Tuning a minibinder against an archaeal ferredoxin

The binder covered a mixed surface on the ferredoxin from a Thermoprotei archaeon: a loop of glycine and cysteine with accessible backbone, a short nonpolar helix, a proline on either side, and acidic residues at the edges. The starting design was an 87-residue minibinder with three helices.

Target: MVKYKVWLDRKGCIGCGSCVALCPDYWDLGDDGLSHIIGGKRIVENEEIVREEIILNELGCNIDAAEACPAKVIHIEEIGE

Starting binder: PQHPFPSDDMSEEEKEETLRFYVRLYEMVRRKLKKRGSKKARKRERIAKNYIKLMRELIEEGDLDEAEEALKAYRKAMAEEARKSLQ

Here is the predicted structure of the unmutated complex.
């Protein structure tokens, strides 16, 4: 079964909100105005969230979210499992 | 290169260029939402449509600070509506 990793380079996020508008099932804005992956794993370095990721069986609206991201910080990788 | 979110540190020319970029970006988002056709997507599409119209009018009149505030209000309104779609 093909699986996908969707991940966010949060250090580059500019907070435009397009991912939330297009993909509210997976994306929300935090109190700092930057994106979070709903249900995602948060990777922390030096007490700051630098990356978020989630493993999915299907991409759904994440294709639109990644395409609309002006900072190009939303990445989709196909992975084998 | 990425366009940063509008800020008070920008010149008037930089702010206008940035605001026009976000209008184009949000028009693309609006079109994607319109193509889905669902009730929840239509609500989000309507929010984008209204704020895009407001931002364009404010930019045309040179009211760049007001256009920036409209952009911030759009993000808040869109995020709030998106959270409702999860209920």
């Amino acid at each position: 079964m093909v699986k996908y990793k969707v991940w966010l380079d949060r250090k580059g996020c500019i907070g435009c909100g397009s991912c939330v508008a297009l993909c509210p099932d997976y994306w929300d804005l935090g109190d700092d105005g930057l994106s979070h992956i709903i249900g995602g794993k948060r990777i922390v370095e030096n007490e700051e969230i630098v990356r978020e990721e989630i493993i999915l069986n299907e991409l759904g609206c994440n294709i639109d979210a990644a395409e609309a991201c002006p900072a190009k910080v939303i990445h989709i990788e196909e992975i084998g499992e | 290169p990425q366009h940063p979110f509008p800020s008070d540190d920008m010149s008037e020319e930089e702010k206008e260029e940035t605001l026009r970029f976000y209008v184009r970006l949000y028009e693309m988002v609006r079109r994607k939402l319109k193509k889905r056709g669902s009730k929840k997507a239509r609500k989000r599409e309507r929010i984008a449509k209204n704020y895009i119209k407001l931002m364009r009018e404010l930019i045309e009149e040179g009211d760049l600070d007001e256009a920036e505030e409209a952009l911030k209000a759009y993000r808040k309104a869109m995020a709030e509506e998106a959270r409702k779609s999860l209920q």

The binder's first helix laid Leu25, Val29 and Leu33 across target Pro70, Cys16, Ser18 and Leu22, while its Lys32 and Arg36 met the acidic edge around target Asp64. The second helix contributed Arg44, and the third ran from target Gly15 to Asp25 and Asp28. All the complexes were modeled, and every binding outcome is a prediction drawn from them, not a measurement. Each variant carried mutations in the binder and was compared with the incumbent, the best design up to that point.

Ala82→Phe was strongly disfavored by the calculation. The alanine, on the third helix, had rested against target Val20 and Pro24, and with phenylalanine the binder could not be placed reliably. Probably a space suited to a methyl group could not take a ring.

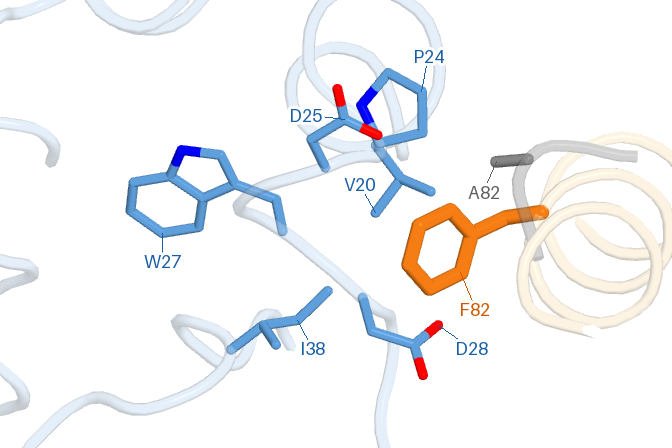
Ala82→Phe, with the old side chain in gray, the new one in orange, and target residues including Val20 and Pro24 in blue. In every panel, a dashed line is a polar contact in that particular model; some don't hold up in repeat predictions, and the text doesn't count them.

Arg36→Lys/Arg75→Gln ranked far worse. Binder Arg36 had formed a salt bridge with target Asp64 and a hydrogen bond to the Leu22 backbone, while binder Arg75 had bonded to the backbone of target Gly15 and Gly33. The variant gave no trustworthy complex, and this pairing alone could not show which mutation was responsible.

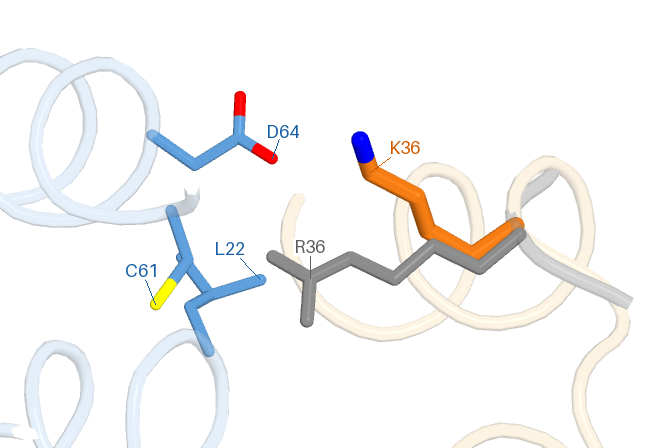
Arg36→Lys, laid onto the earlier pose, near target Leu22, Cys61 and Asp64.

With Arg83→Val/Leu86→His, computed binding went down sharply. Arg83, late in the binder's third helix, had paired with target Asp28 and hydrogen-bonded to the Leu29 backbone; valine made no lasting contact. Histidine kept the leucine's contact with target Asp25 and added Ile38, while binder Arg44 lost its bond to target Ala21. Losing the Arg83 interactions seems the likeliest cost, though the mutations were not separated.

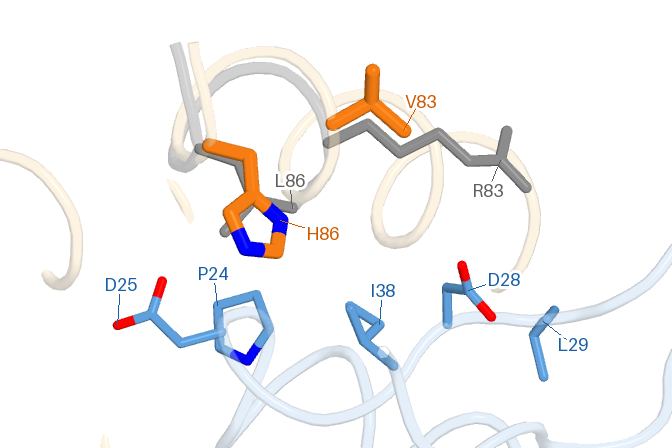
Arg83→Val/Leu86→His beside target Asp25, Asp28, Leu29 and Ile38.

Leu86→Trp was predicted to be deleterious. The tryptophan left target Asp25 for Asp28 and Ile38 and hydrogen-bonded to the Pro24 backbone, but farther up the helix binder Arg75 lost its packing against target Cys16. The bulky ring may have gained its contacts at the expense of the helix's overall fit.

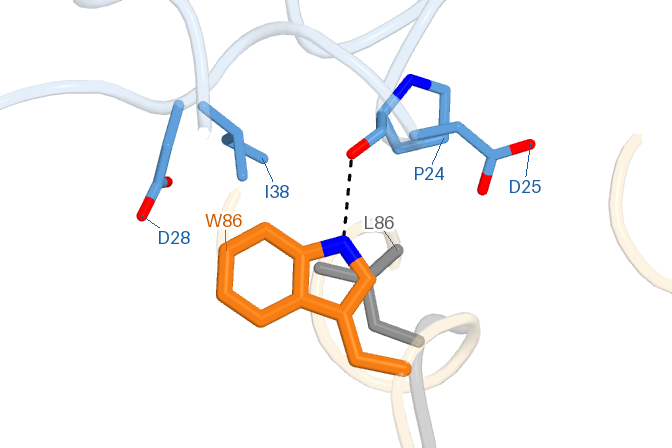
Leu86→Trp with target Pro24, Asp25, Asp28 and Ile38.

Arg75→Lys left computed binding about the same, and arginine stayed. Lysine retained the hydrogen bond to target Gly15 but gave up the one to Gly33, along with the packing against Gly15 and Cys16. A long, positive side chain apparently sufficed beside this loop.

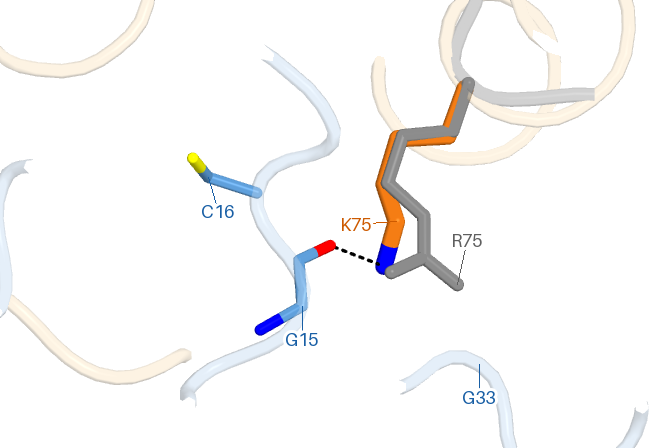
Arg75→Lys next to target Gly15, Cys16 and Gly33.

Gln2→Lys was predicted to be neutral and was not kept. Neither side chain, near the tip of the binder's N-terminal loop, held a contact with the target, so the added charge presumably had little to act on.

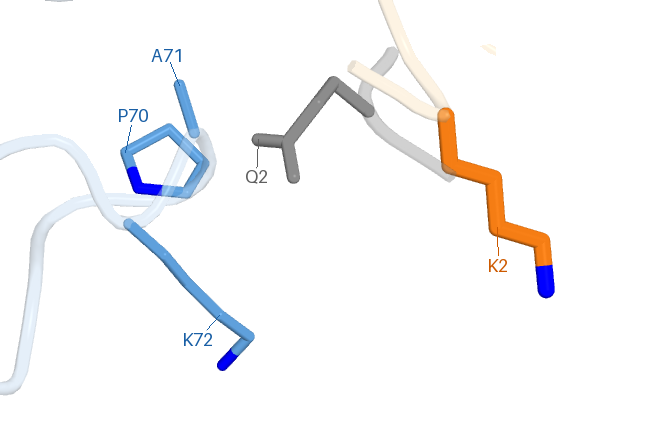
Gln2→Lys with target Pro70, Ala71 and Lys72.

For Arg44→Val, the ranking was far worse. From the second helix, arginine had reached target Ala21 and Pro24 and donated a hydrogen bond to the Ala21 backbone. Valine, short and without a side-chain donor, only grazed Ala21, and binder Val29 also came away from target Ser18. Reach and hydrogen bonding probably both mattered here.

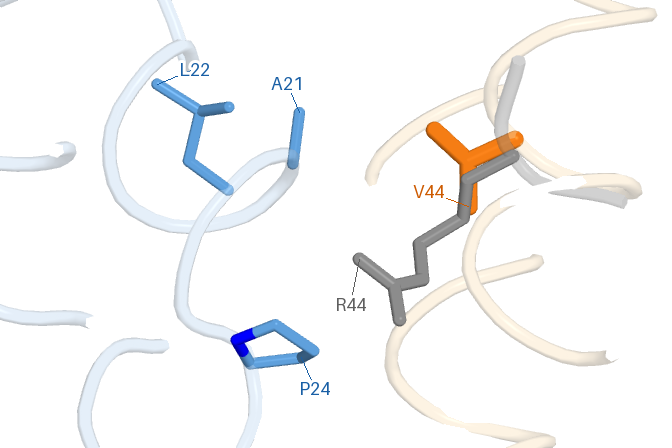
Arg44→Val opposite target Ala21, Leu22 and Pro24.

Leu25→Glu/Met78→Phe was heavily disfavored by the calculation, which found no dependable binding mode. The leucine had covered target Cys16 and Pro70, and the methionine had lain against target Ala21. Burying a carboxylate on a nonpolar patch would be costly, but a rigid ring replacing flexible methionine could also have contributed.

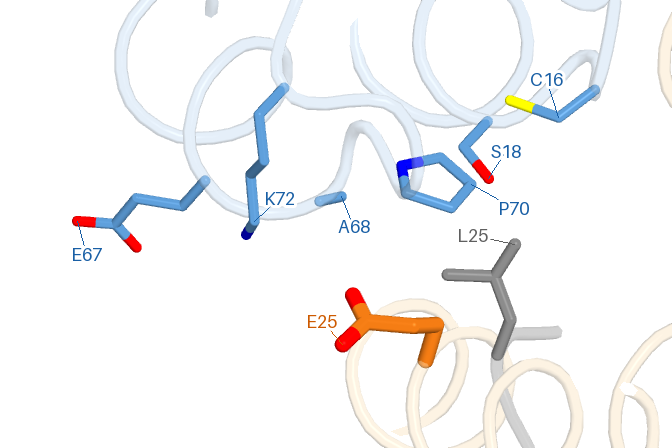
Leu25→Glu among target residues including Cys16, Ala68 and Pro70.

Pro4→Phe/Pro6→Leu ranked better and became the incumbent. Neither proline in the N-terminal loop had engaged the target steadily. Phenylalanine now lay against target Gly15, the leucine made no persistent contact, and binder Arg75 picked up target Leu29. A ring can sit close over glycine, which may have helped, but removing prolines also frees the backbone, and neither mutation was tested alone.

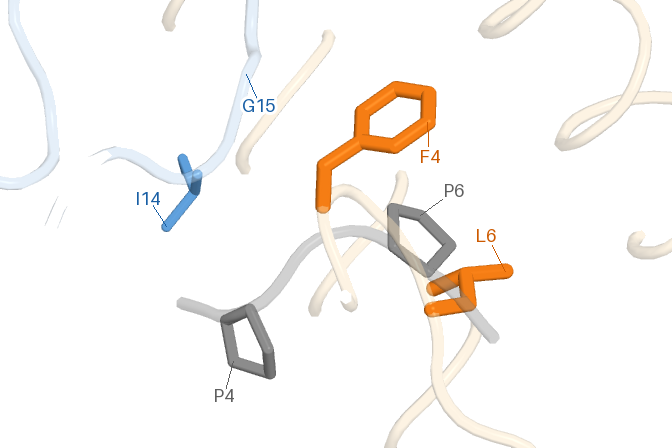
Pro4→Phe/Pro6→Leu near target Ile14 and Gly15, with the old binder laid onto the new pose.

Leu33→Phe sent computed binding far below that of the new incumbent. The first-helix leucine had packed against target Leu22, and the variant had no convincing pose. Since both side chains are hydrophobic, size or shape was the probable difficulty.

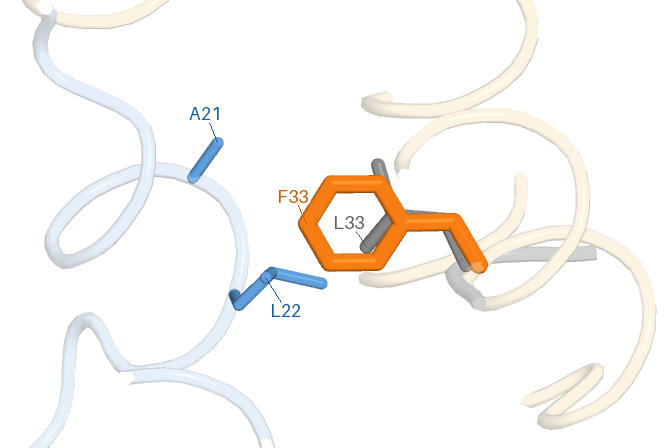
Leu33→Phe, superposed on the earlier pose, with target Ala21 and Leu22.

Arg36→Lys, this time alone, ranked about level with the incumbent and was not adopted. Lysine preserved the salt bridge to target Asp64 and the packing on Leu22, though not the backbone hydrogen bond, and binder Phe4 slipped off target Gly15. This tolerance points toward Arg75→Gln, or the combination, as the trouble in the earlier pair, although the background had since changed.

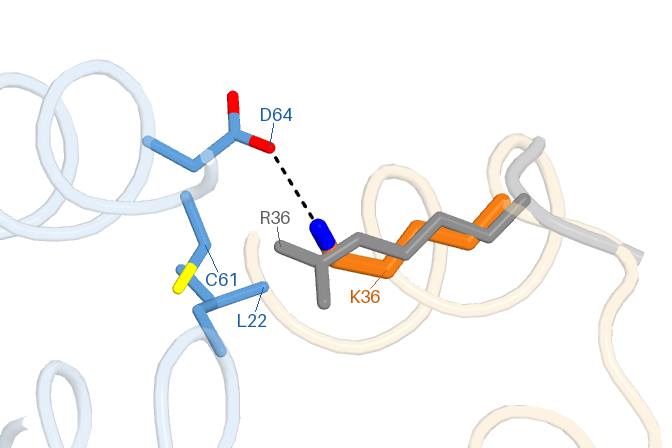
Arg36→Lys beside target Leu22, Cys61 and Asp64.

Lys32→Asn was predicted to be severely deleterious. This first-helix lysine had leaned on target Leu22 while forming salt bridges with Asp64 and Glu67. Asparagine is shorter and uncharged, so it probably could fill neither role, and the modeled complex became unreliable.

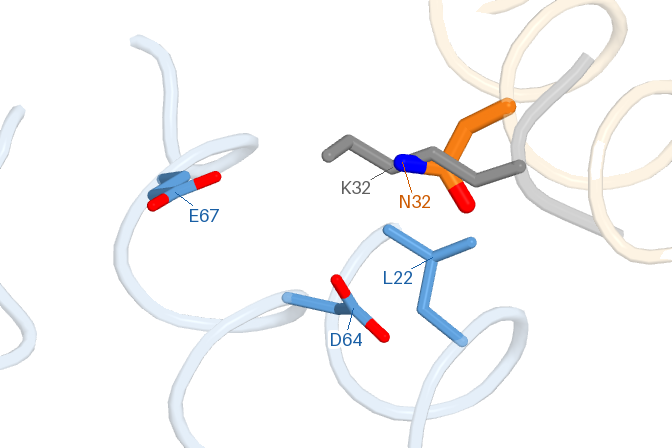
Lys32→Asn facing target Leu22, Asp64 and Glu67.

Thr18→Val was favored by the calculation and joined the two loop mutations in the incumbent. Neither residue at this first-helix position made steady contact with the target. Elsewhere, binder Phe4 lost target Gly15 and binder Arg75 lost target Leu29, so the contacts do not explain the gain. Replacing a hydroxyl with a methyl may have improved the binder's own packing.

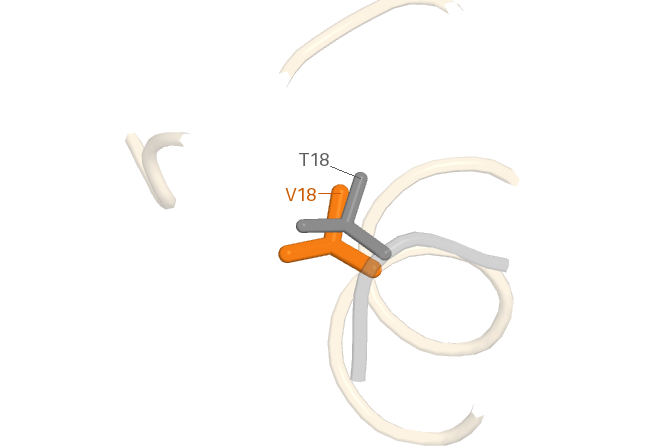
Thr18→Val, with no target residue close enough to be drawn.

With Leu25→Phe, computed binding fell steeply. The ring kept target Pro70 and added Ala68 and Cys69, but abandoned Cys16. In the binder's loop, Phe5 lost target Ile14 while Phe4 regained target Gly15. Leucine's fit between target Cys16 and Pro70 seems to have been worth more than a larger hydrophobic surface.

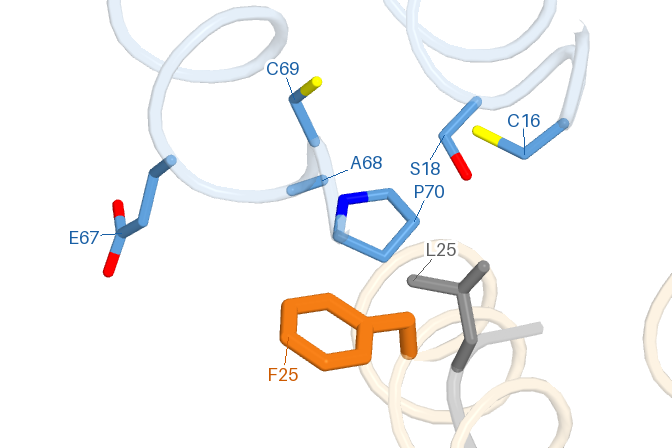
Leu25→Phe with target residues including Cys16, Ala68, Cys69 and Pro70.

Val29→Tyr/Arg44→Met ranked far worse, and no credible complex emerged. Valine had fitted against target Ser18 and Leu22, where tyrosine may have been too large. Methionine could not reproduce the arginine's hydrogen bond to target Ala21. Either change could account for the result.

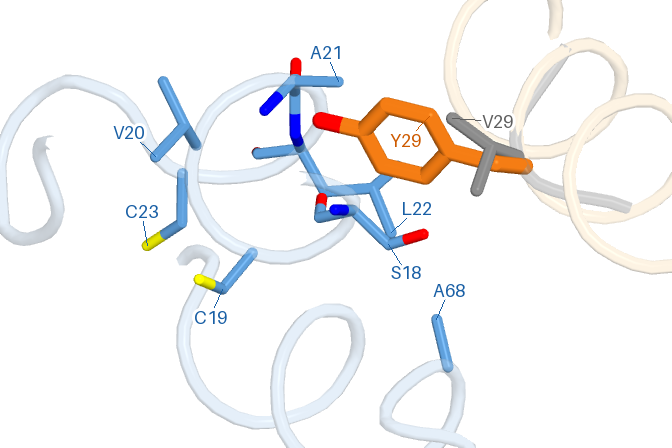
Val29→Tyr, laid onto the earlier pose, near target Ser18, Ala21 and Leu22.

Tyr26→Met/Arg83→Glu was strongly disfavored by the calculation. Neither new residue held on to the target, so the tyrosine's hydrogen bond to the target Cys16 backbone vanished along with the arginine's links to Asp28 and Leu29. Binder Arg36 and Ala82 also lost packing on target Leu22 and Val20, respectively. Glutamate would be expected to repel target Asp28, but its share of the loss is unknown.

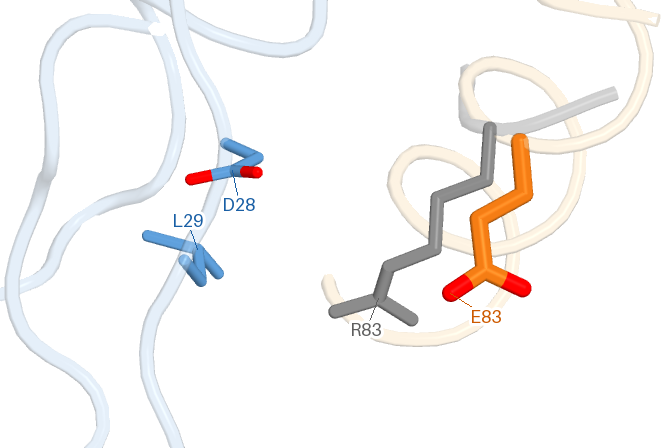
Arg83→Glu opposite target Asp28 and Leu29.

Arg36→Lys, now tried with Val18 in the binder, was again predicted to be neutral, and the incumbent stood. Lysine dropped the backbone hydrogen bond while keeping its contacts with target Leu22 and Asp64, and binder Arg44 gained packing on target Ala21. Charge and an aliphatic stem appeared to be enough.

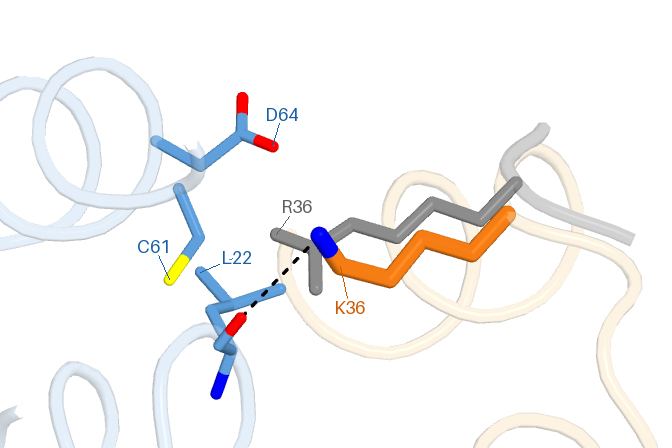
Arg36→Lys with target Leu22, Cys61 and Asp64.

The best design overall was Pro4→Phe/Pro6→Leu/Thr18→Val, which ranked far better than the start and had a confidently predicted interface. It retained every original interface residue. In addition, binder Phe4 lay against target Ile14 and Pro70, and binder Phe5 and Tyr22 also touched target Ile14.

Final binder: PQHFFLSDDMSEEEKEEVLRFYVRLYEMVRRKLKKRGSKKARKRERIAKNYIKLMRELIEEGDLDEAEEALKAYRKAMAEEARKSLQ

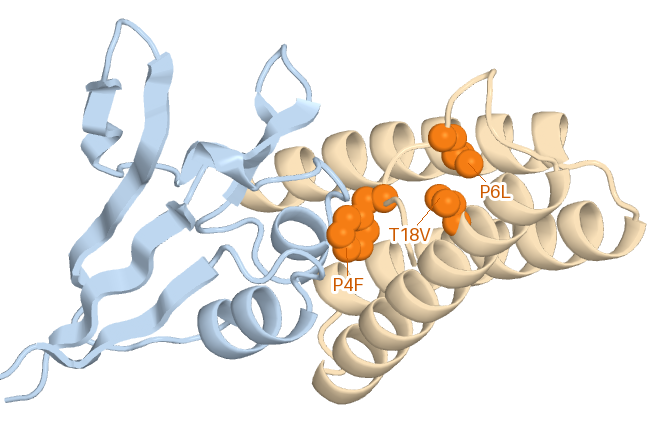
The whole final complex, with the target in pale blue, the binder in pale orange, and side chains that differ from the start as orange spheres.

Against this ferredoxin, the predictions favor a center of modestly sized aliphatic side chains: binder Leu25 between target Cys16 and Pro70, binder Val29 and Leu33 around target Leu22, and binder Ala82 against target Val20 and Pro24. Around that center they favor long, positive side chains, with binder Lys32 bridging target Asp64 and Glu67 and binder Arg44 reaching the target Ala21 backbone. Binder Arg83 at target Asp28 and binder Tyr26 at the target Cys16 backbone also look worth keeping, though they, like Val29, were changed only in pairs. Either lysine or arginine is tolerated at binder positions 36 and 75.

The predictions argue against aromatic bulk in the center or at binder position 86, and against replacing the basic residues with short, neutral or acidic ones. They favor leaving that interface intact and adding hydrophobic character outside it, in the binder's N-terminal loop and at position 18.